The target is an HTH LytTR-type domain-containing protein from Bacteroidota.

Target sequence: MNAYLFIHYDRKFIRIRLDEILYVFAEGQRSKIVTGNATYLPHLQIGKLEKCLPPDHFLRINRSTIVPLDKITWFTKEEVSVNGQVIGIGGRYLDDLKGRICLPMFCAELK

Starting nanobody, numbered sequentially along the chain: EVQLVESGGGVVQPGGSLRLSCVASRIILSKNFIAWYRQTPGNQRDWLATIYPGGSTLYADSVKGRFTVSRDNAKNTVYLQMNSLRPEDTALYYCRDLIGDYWGQGTLVTVSS

A model of the two together, with the target as the first chain:
């Protein structure tokens, strides 16, 4: 799937492929969008950007970080690993992560 | 105070090879996404390649097969090996830390006969 979004950055509307996003970090009133080939800093708060991202593919893991679900490799009660970076997960966000990642697999493996 | 410093640029004939280096201070390159870019006058910087913390690599189609990115963790250095160079590869080459959004100052590569 070639889903994308446009951001307003550097006086342009720039197309970003959703499958290239590695992280979104809050930076004040801006969001830092890190892809495999560029970093963008649109003037858009992380909460508003979260609403533009497909909820089936992206998850907010703390007050300042959104990650793509398909790039999570492992997690604990305190941390999540995304593309080799280990990022702290907030307590109430852990329940959201467990619900997103575990439901299809655990339901299919009823024991 | 993060500093990225590129080196290894120079003049080379078409078909030749060069290896660029990116050395960092105050960040650990093996824990970051390090990308190479190039820029010609009057144009935006074009992405070429990225090395991931785990060592996986990603390349722009324009350089795939000719350029190889690698890393020496002991020297905190990322390399760009450029082979089969063409006149259109003439540019100022930069490395970038994608998470921190830090850039080096660039190293000039000129491919001419």
């Amino acid at each position: 799937m070639n889903a994308y979004l446009f951001i307003h950055y550097d006086r342009k509307f720039i197309r970003i492929r959703l499958d290239e996003i590695l992280y979104v970090f809050a930076e004040g009133q801006r969001s830092k969008i890190v892809t495999g080939n560029a970093t963008y800093l649109p003037h858009l708060q992380i909460g508003k950007l979260e609403k533009c991202l497909p909820p089936d593919h992206f998850l907010r893991i703390n007050r300042s970080t959104i990650v793509p679900l398909d790039k999570i490799t492992w997690f604990t009660k305190e941390e999540v690993s995304v593309n080799g970076q280990v990022i702290g997960i907030g307590g109430r966000y852990l329940d959201d992560l467990k619900g997103r990642i575990c439901l299809p697999m655990f339901c299919a493996e009823l024991k | 105070e993060v500093q990225l410093v590129e080196s290894g640029g120079g003049v080379v004939q078409p078909g030749g090879s060069l290896r660029l280096s990116c050395v960092a201070s105050r960040i650990i390159l093996s824990k970051n996404f390090i990308a190479w870019y190039r820029q010609t006058p009057g144009n935006q910087r074009d992405w070429l390649a990225t090395i991931y913390p785990g060592g996986s690599t990603l390349y722009a189609d324009s350089v795939k097969g000719r350029f190889t990115v690698s890393r020496d963790n002991a020297k905190n250095t990322v390399y760009l090996q450029m082979n089969s160079l063409r006149p259109e590869d003439t540019a100022l080459y930069y490395c970038r830390d994608l998470i921190g959004d830090y850039w080096g100052q660039g190293t000039l590569v000129t491919v001419s006969s």

All structures and binding outcomes here are computed from models of the interface, not measured.

What does L58K do in the binder's CDR2? Predicted affinity is higher, and this mutant becomes the working design. L58 only grazes target G36, and the lysine makes no lasting contact. The contacts do not explain the gain, though lysine may suit an exposed position better.

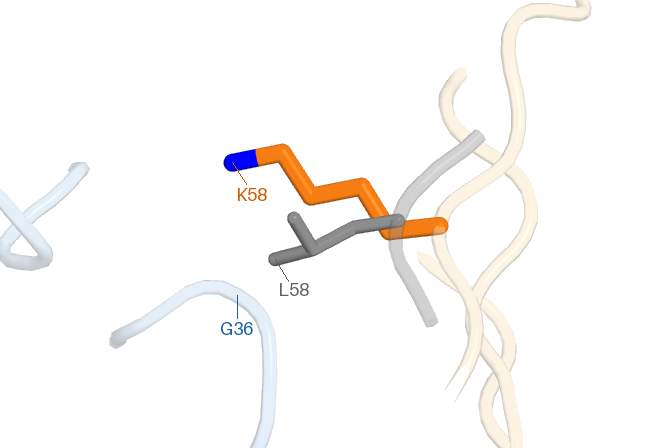
L58K near target G36, with the old side chain in gray, the new one in orange and the target in blue. Here and below, any dashes link polar atoms that lie close in one sampled model; a bond that most other predictions lack is treated as absent in the text.

How does R96Q, in CDR3, compare? It underperforms badly in silico and is dropped. R96 lies against target T39 and hydrogen-bonds to its backbone, whereas the mutant has no reliable placement. Glutamine is shorter and neutral, so it may lack the reach or charge for that bond.

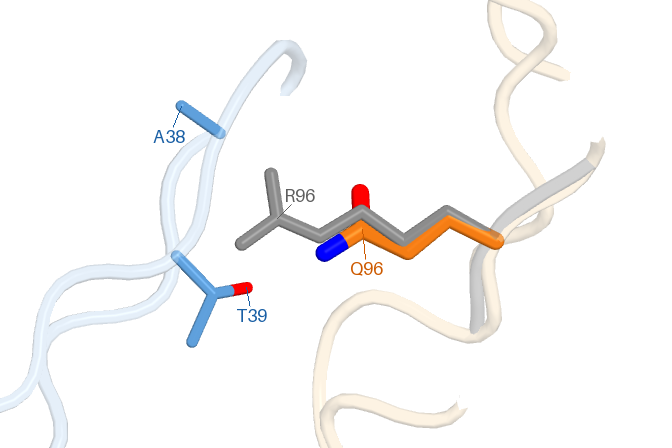
R96Q laid onto the working design's pose, beside target A38 and T39.

What happens with N32Y/F33W in CDR1? Predicted affinity is far lower, and neither substitution is kept. Binder N32 brushes target Q85, while F33 rests on target L22, Y23 and N83. With both enlarged, the binding mode becomes uncertain. Crowding is plausible, but neither change can be singled out.

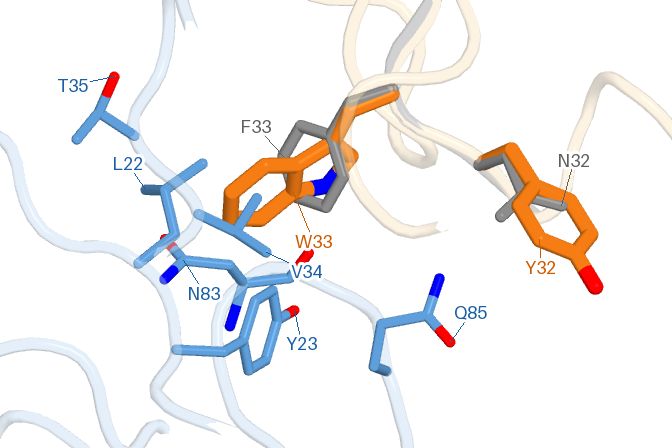
N32Y/F33W overlaid on the working design's pose, with target L22, Y23, N83 and Q85.

What is the effect of G100V in CDR3? The mutant underperforms in silico, so glycine stays. G100 makes only glancing contact with target K32, yet valine leaves the complex poorly defined. The loop may need glycine's backbone freedom or its small size.

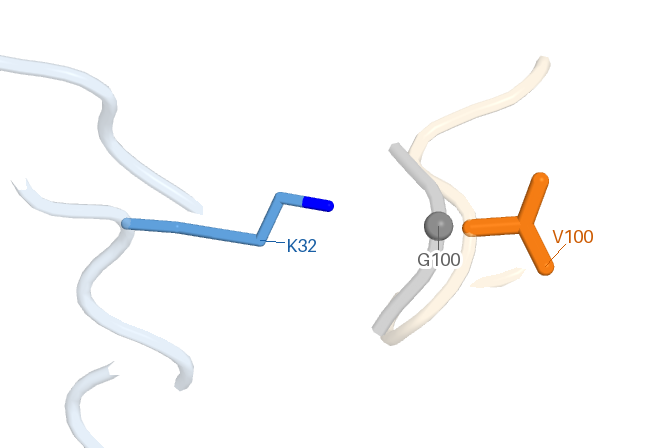
G100V beside target K32.

And I99N, one position earlier in the loop? It outperforms the working design in silico and replaces it. I99 packs against target Y23, F25 and Q85, and its backbone hydrogen-bonds to target K32. Asparagine keeps the backbone bond and the Y23 packing, and adds a hydrogen bond to Y23, which may outweigh the nonpolar contact it gives up.

The surrounding interface shifts too. Binder F33 and P53 gain contact with target Q85 and G84, respectively. Binder K31 loses its backbone bond to Q85, R96 its packing on T39, and L98 its packing on G36.

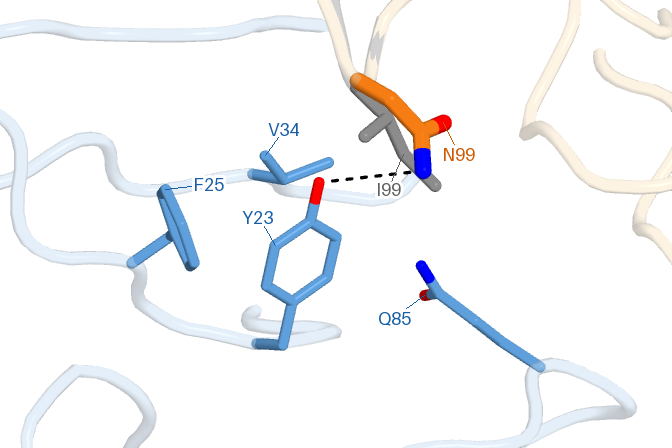
I99N among target Y23, F25, V34 and Q85.

Where does N99V take the design? Predicted affinity is much lower, with no dependable pose, and asparagine is retained. Valine cannot hydrogen-bond through its side chain to target Y23. The earlier isoleucine could not either, so valine's shorter reach may matter as well.

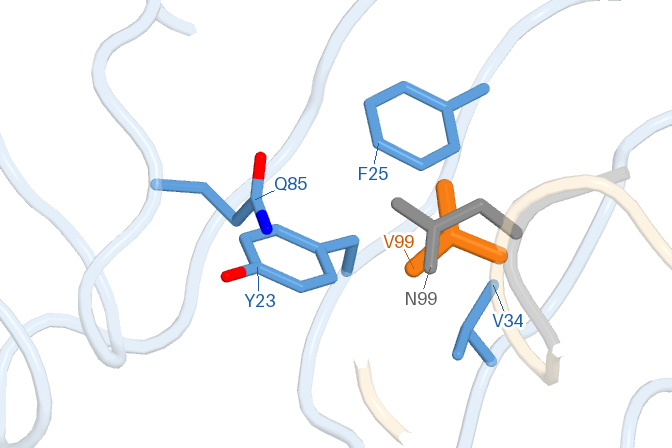
N99V with target Y23, F25, V34 and Q85.

What follows from Y52F in CDR2? The mutant underperforms by a wide margin in silico and is discarded. Y52 sits against target L22 and N83, and removing just its hydroxyl leaves the docking uncertain. That group seems to matter, although no hydrogen bond from it to the target is seen to explain why.

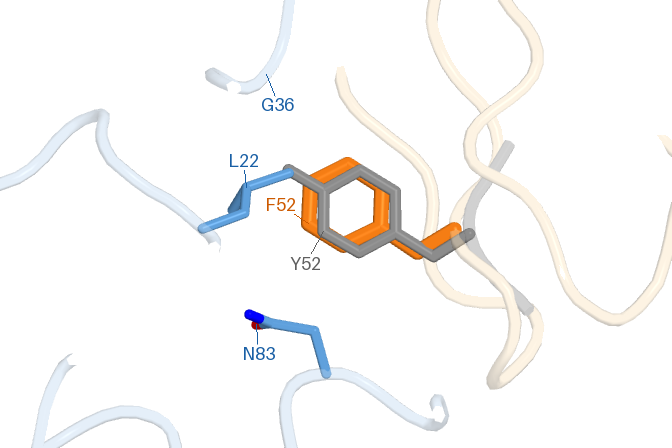
Y52F near target L22, G36 and N83.

How does F33N fare in CDR1? Its predicted affinity is far lower, so it is set aside. F33 now spans target L22, Y23, N83 and Q85, while the asparagine mutant finds no convincing position. A small amide probably cannot cover the surface that the ring does.

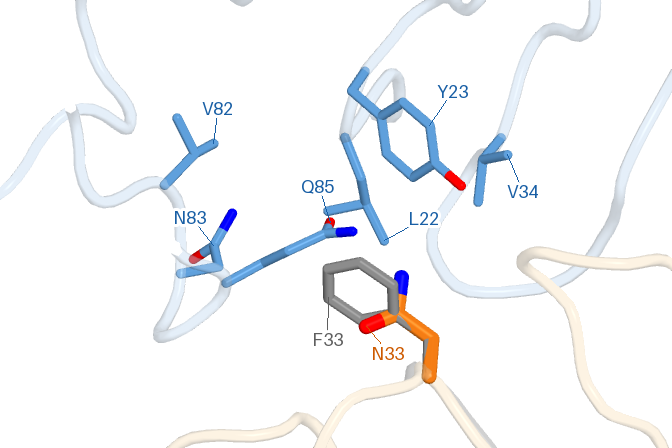
F33N superposed on the working design's pose, with target L22, Y23, N83 and Q85.

What about N99A in CDR3? It strongly underperforms in silico, and N99 stays. Alanine preserves the backbone bond to target K32 but loses both the packing and the hydrogen bond with Y23. Binder R96 and D101 also let go of target T39, L98 leaves A38, and D101 comes close to the like-charged target E27.

Binder K31 regains its backbone bond to Q85 and L98 its contact with G36, apparently too little to compensate. Together, the variants suggest that position 99 needs enough length to reach Y23, preferably with a polar tip.

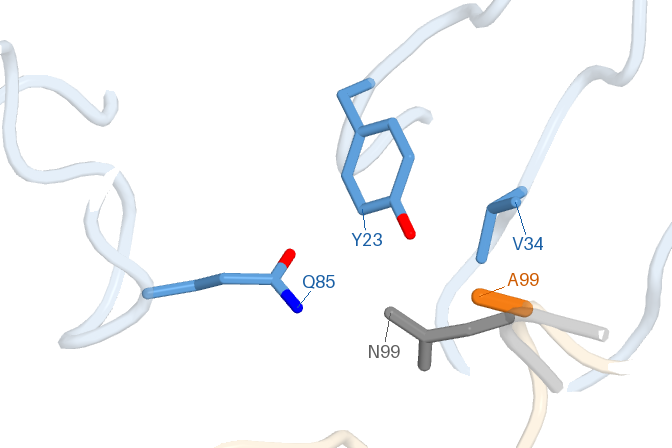
N99A with target Y23, V34 and Q85.

What comes of D101N, also in CDR3? Predicted affinity is higher, and the substitution joins the working design. Both side chains lie against target T39, so no new contact accounts for the gain. The amide keeps aspartate's shape without its charge, which may ease partial burial or reduce repulsion from target E27.

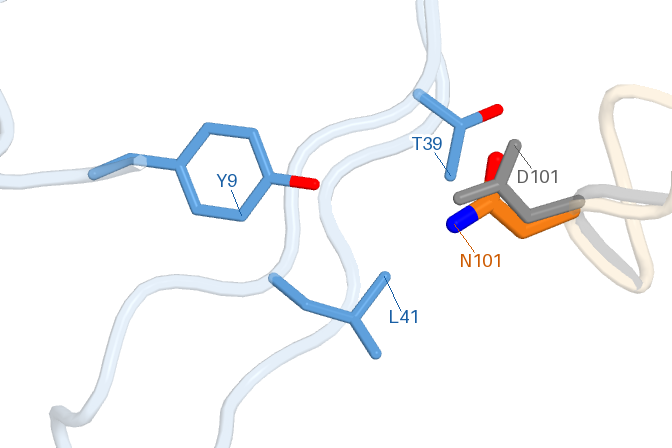
D101N with target Y9, T39 and L41.

How does the interface respond to T50L in CDR2? This mutant heavily underperforms in silico and goes no further. T50 hydrogen-bonds to the backbone of target G36, and with leucine the complex cannot be modelled reliably. Losing the hydroxyl and adding bulk could both be costly against this target loop.

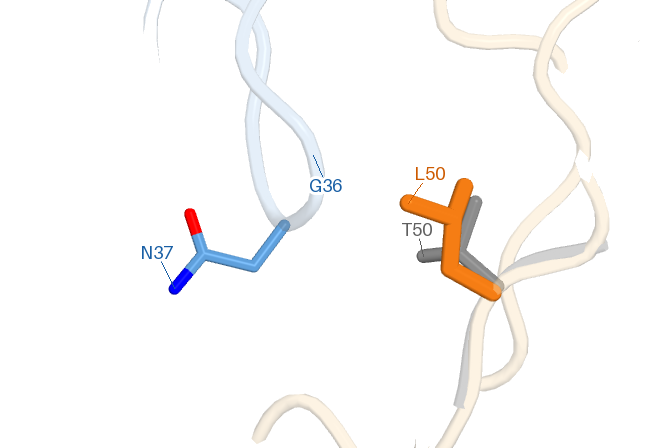
T50L placed on the working design's pose, next to target G36 and N37.

What does K31L bring to CDR1? Predicted affinity is much lower, and lysine remains. K31 by now scarcely reaches target Q85, yet the mutant has no well-defined binding mode. So faint a contact does not explain so large a loss.

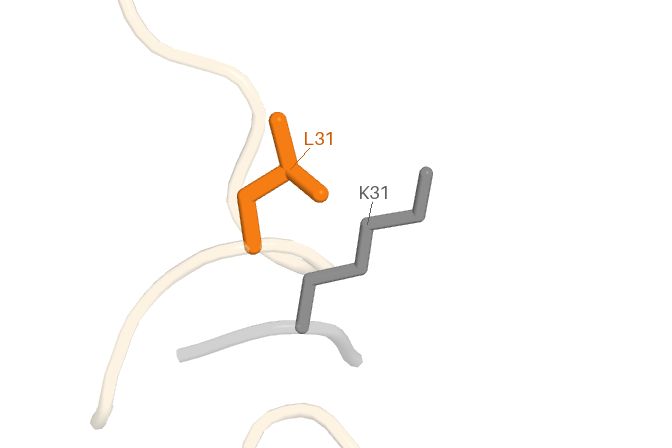
K31L, with no target residue close enough to be drawn.

How does L98T in CDR3 turn out? It underperforms severely in silico and is not adopted. L98 packs against target A38 while its backbone hydrogen-bonds to T39. Threonine leaves the pose in doubt, perhaps because its short, branched side chain fits this stretch of the target poorly.

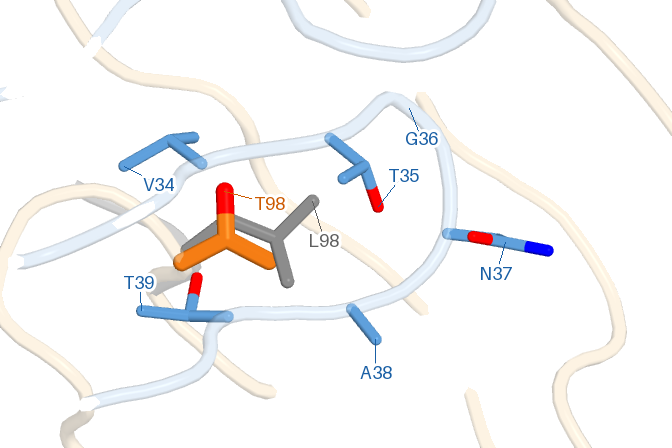
L98T overlaid on the working design's pose, along target V34 to T39.

What results from F33Y/G54S, across CDR1 and CDR2? The pair outperforms the working design in silico, and both substitutions are carried forward. Y33 keeps the ring's contacts with target L22, Y23, N83 and Q85, and adds hydrogen bonds to Q85 and the backbone of V82. At binder position 54, a passing touch on target N83 becomes a backbone-to-backbone hydrogen bond. Either substitution could contribute, and their shares cannot be separated.

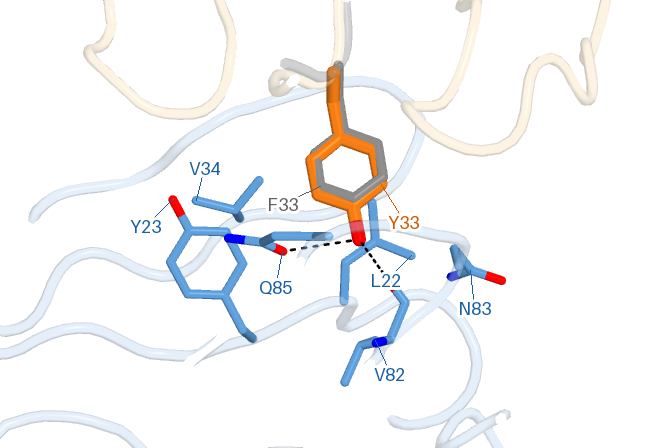
F33Y among target L22, Y23, V82, N83 and Q85.

Where does L98I, in CDR3, leave things? Predicted affinity is far lower, so leucine is kept. In place of leucine's hold on target A38 and T39, there is no trustworthy pose. Isoleucine matches leucine in size and nonpolar character but, like threonine, branches right next to the backbone. Shape therefore seems to be what counts here.

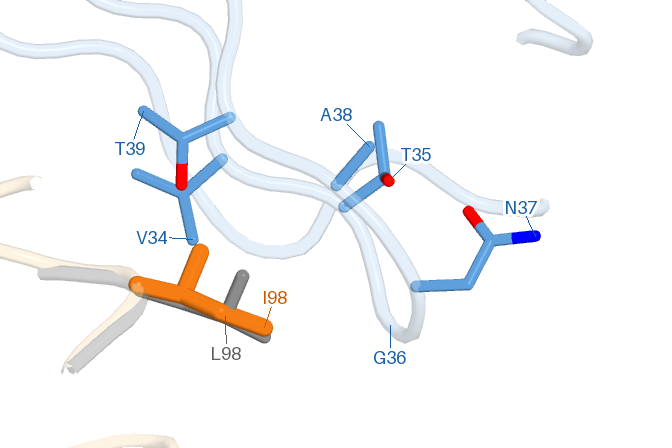
L98I laid onto the working design's pose, along target V34 to T39.

What does Y33H change in CDR1? The mutant greatly underperforms in silico, and tyrosine stays. Histidine still packs on target L22 and Y23 and gains a hydrogen bond to Y23, but it loses V82, N83 and Q85. Binder Y52 also parts from target L22 and N83, and P53 from Q85.

New contacts from binder L98 to target N37 and from N99 to Q85 do not make up the difference. As with asparagine, the smaller side chain seems unable to bridge from Y23 to the N83 loop.

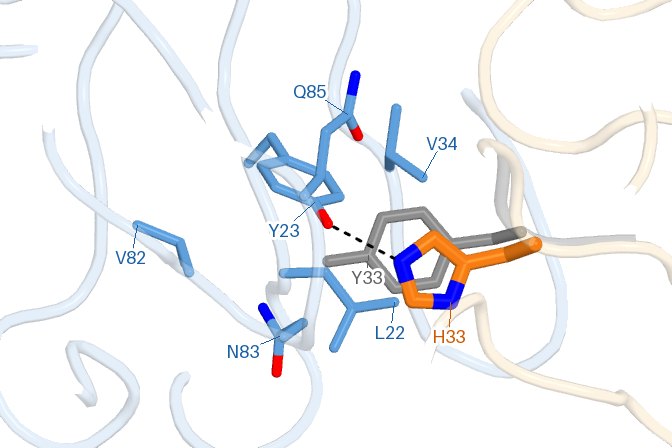
Y33H with target L22, Y23, V82, N83 and Q85.

How does Y52L in CDR2 compare? Its predicted affinity is much lower, and it is left behind. Leucine lacks both the ring and the hydroxyl of the tyrosine that lies against target L22 and N83, and the modelled placement is unreliable. Nonpolar bulk alone appears insufficient.

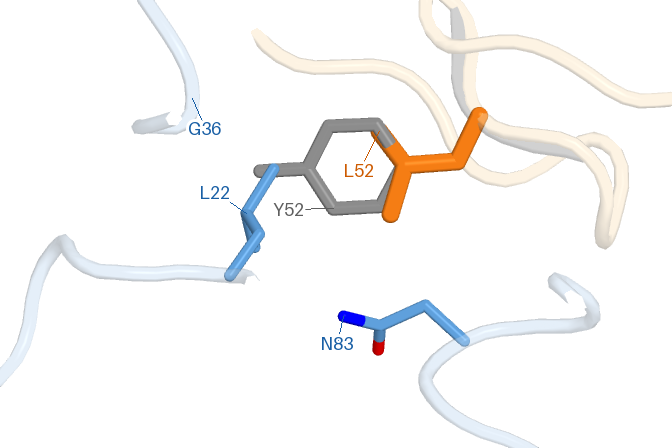
Y52L superposed on the working design's pose, near target L22, G36 and N83.

And Y52T at the same position? It too underperforms markedly in silico, with an unresolved pose, so Y52 is retained. Threonine has a hydroxyl but is much shorter and has no ring to lay against target L22 and N83. With the phenylalanine and leucine results, this suggests the site needs ring and hydroxyl together.

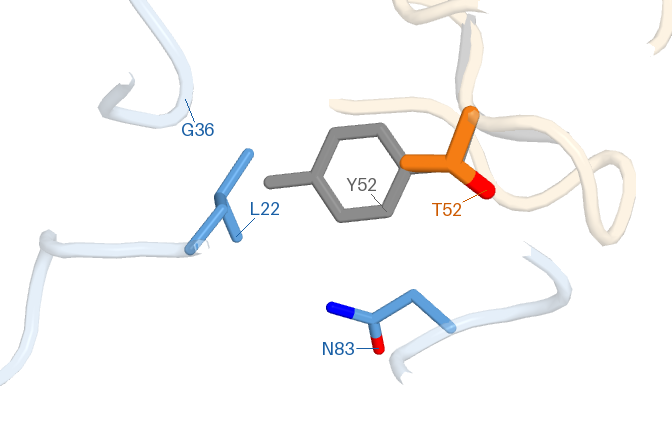
Y52T placed on the working design's pose, near target L22, G36 and N83.

The best design overall is F33Y/G54S/L58K/I99N/D101N, with a confidently modelled interface and far higher predicted affinity than the starting nanobody.

Final sequence: EVQLVESGGGVVQPGGSLRLSCVASRIILSKNYIAWYRQTPGNQRDWLATIYPSGSTKYADSVKGRFTVSRDNAKNTVYLQMNSLRPEDTALYYCRDLNGNYWGQGTLVTVSS

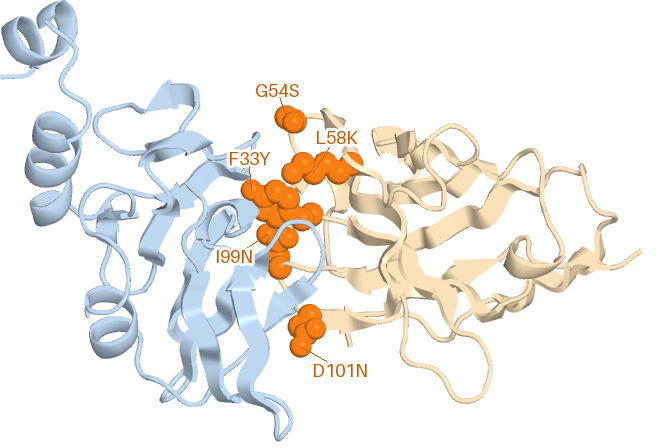
The final complex, with the target in pale blue, the binder in pale orange and the side chains that differ from the start as orange spheres.

What, then, does this target want from a binder? Over target L22, Y23 and V82 to Q85, the predictions favor tyrosines at binder positions 33 and 52, alongside P53 and the backbone bond from S54. Target Y23 is best met by asparagine at 99, which both packs and hydrogen-bonds while its backbone engages target K32.

Along target G36 to T39, the models favor hydrogen bonds to the backbone, supplied by binder T50, Y37, R96 and the main chain of L98. Binder W47 covers target N37, L98 fits against A38, and a neutral N101 rests on T39. Lysines at 31 and 58 and glycine at 100 are also preferred, despite little direct contact.

The predictions argue against shrinking binder positions 33, 96 or 99, removing the hydroxyl at 50 or 52, branching next to the backbone at 98, and enlarging 32 and 33 together.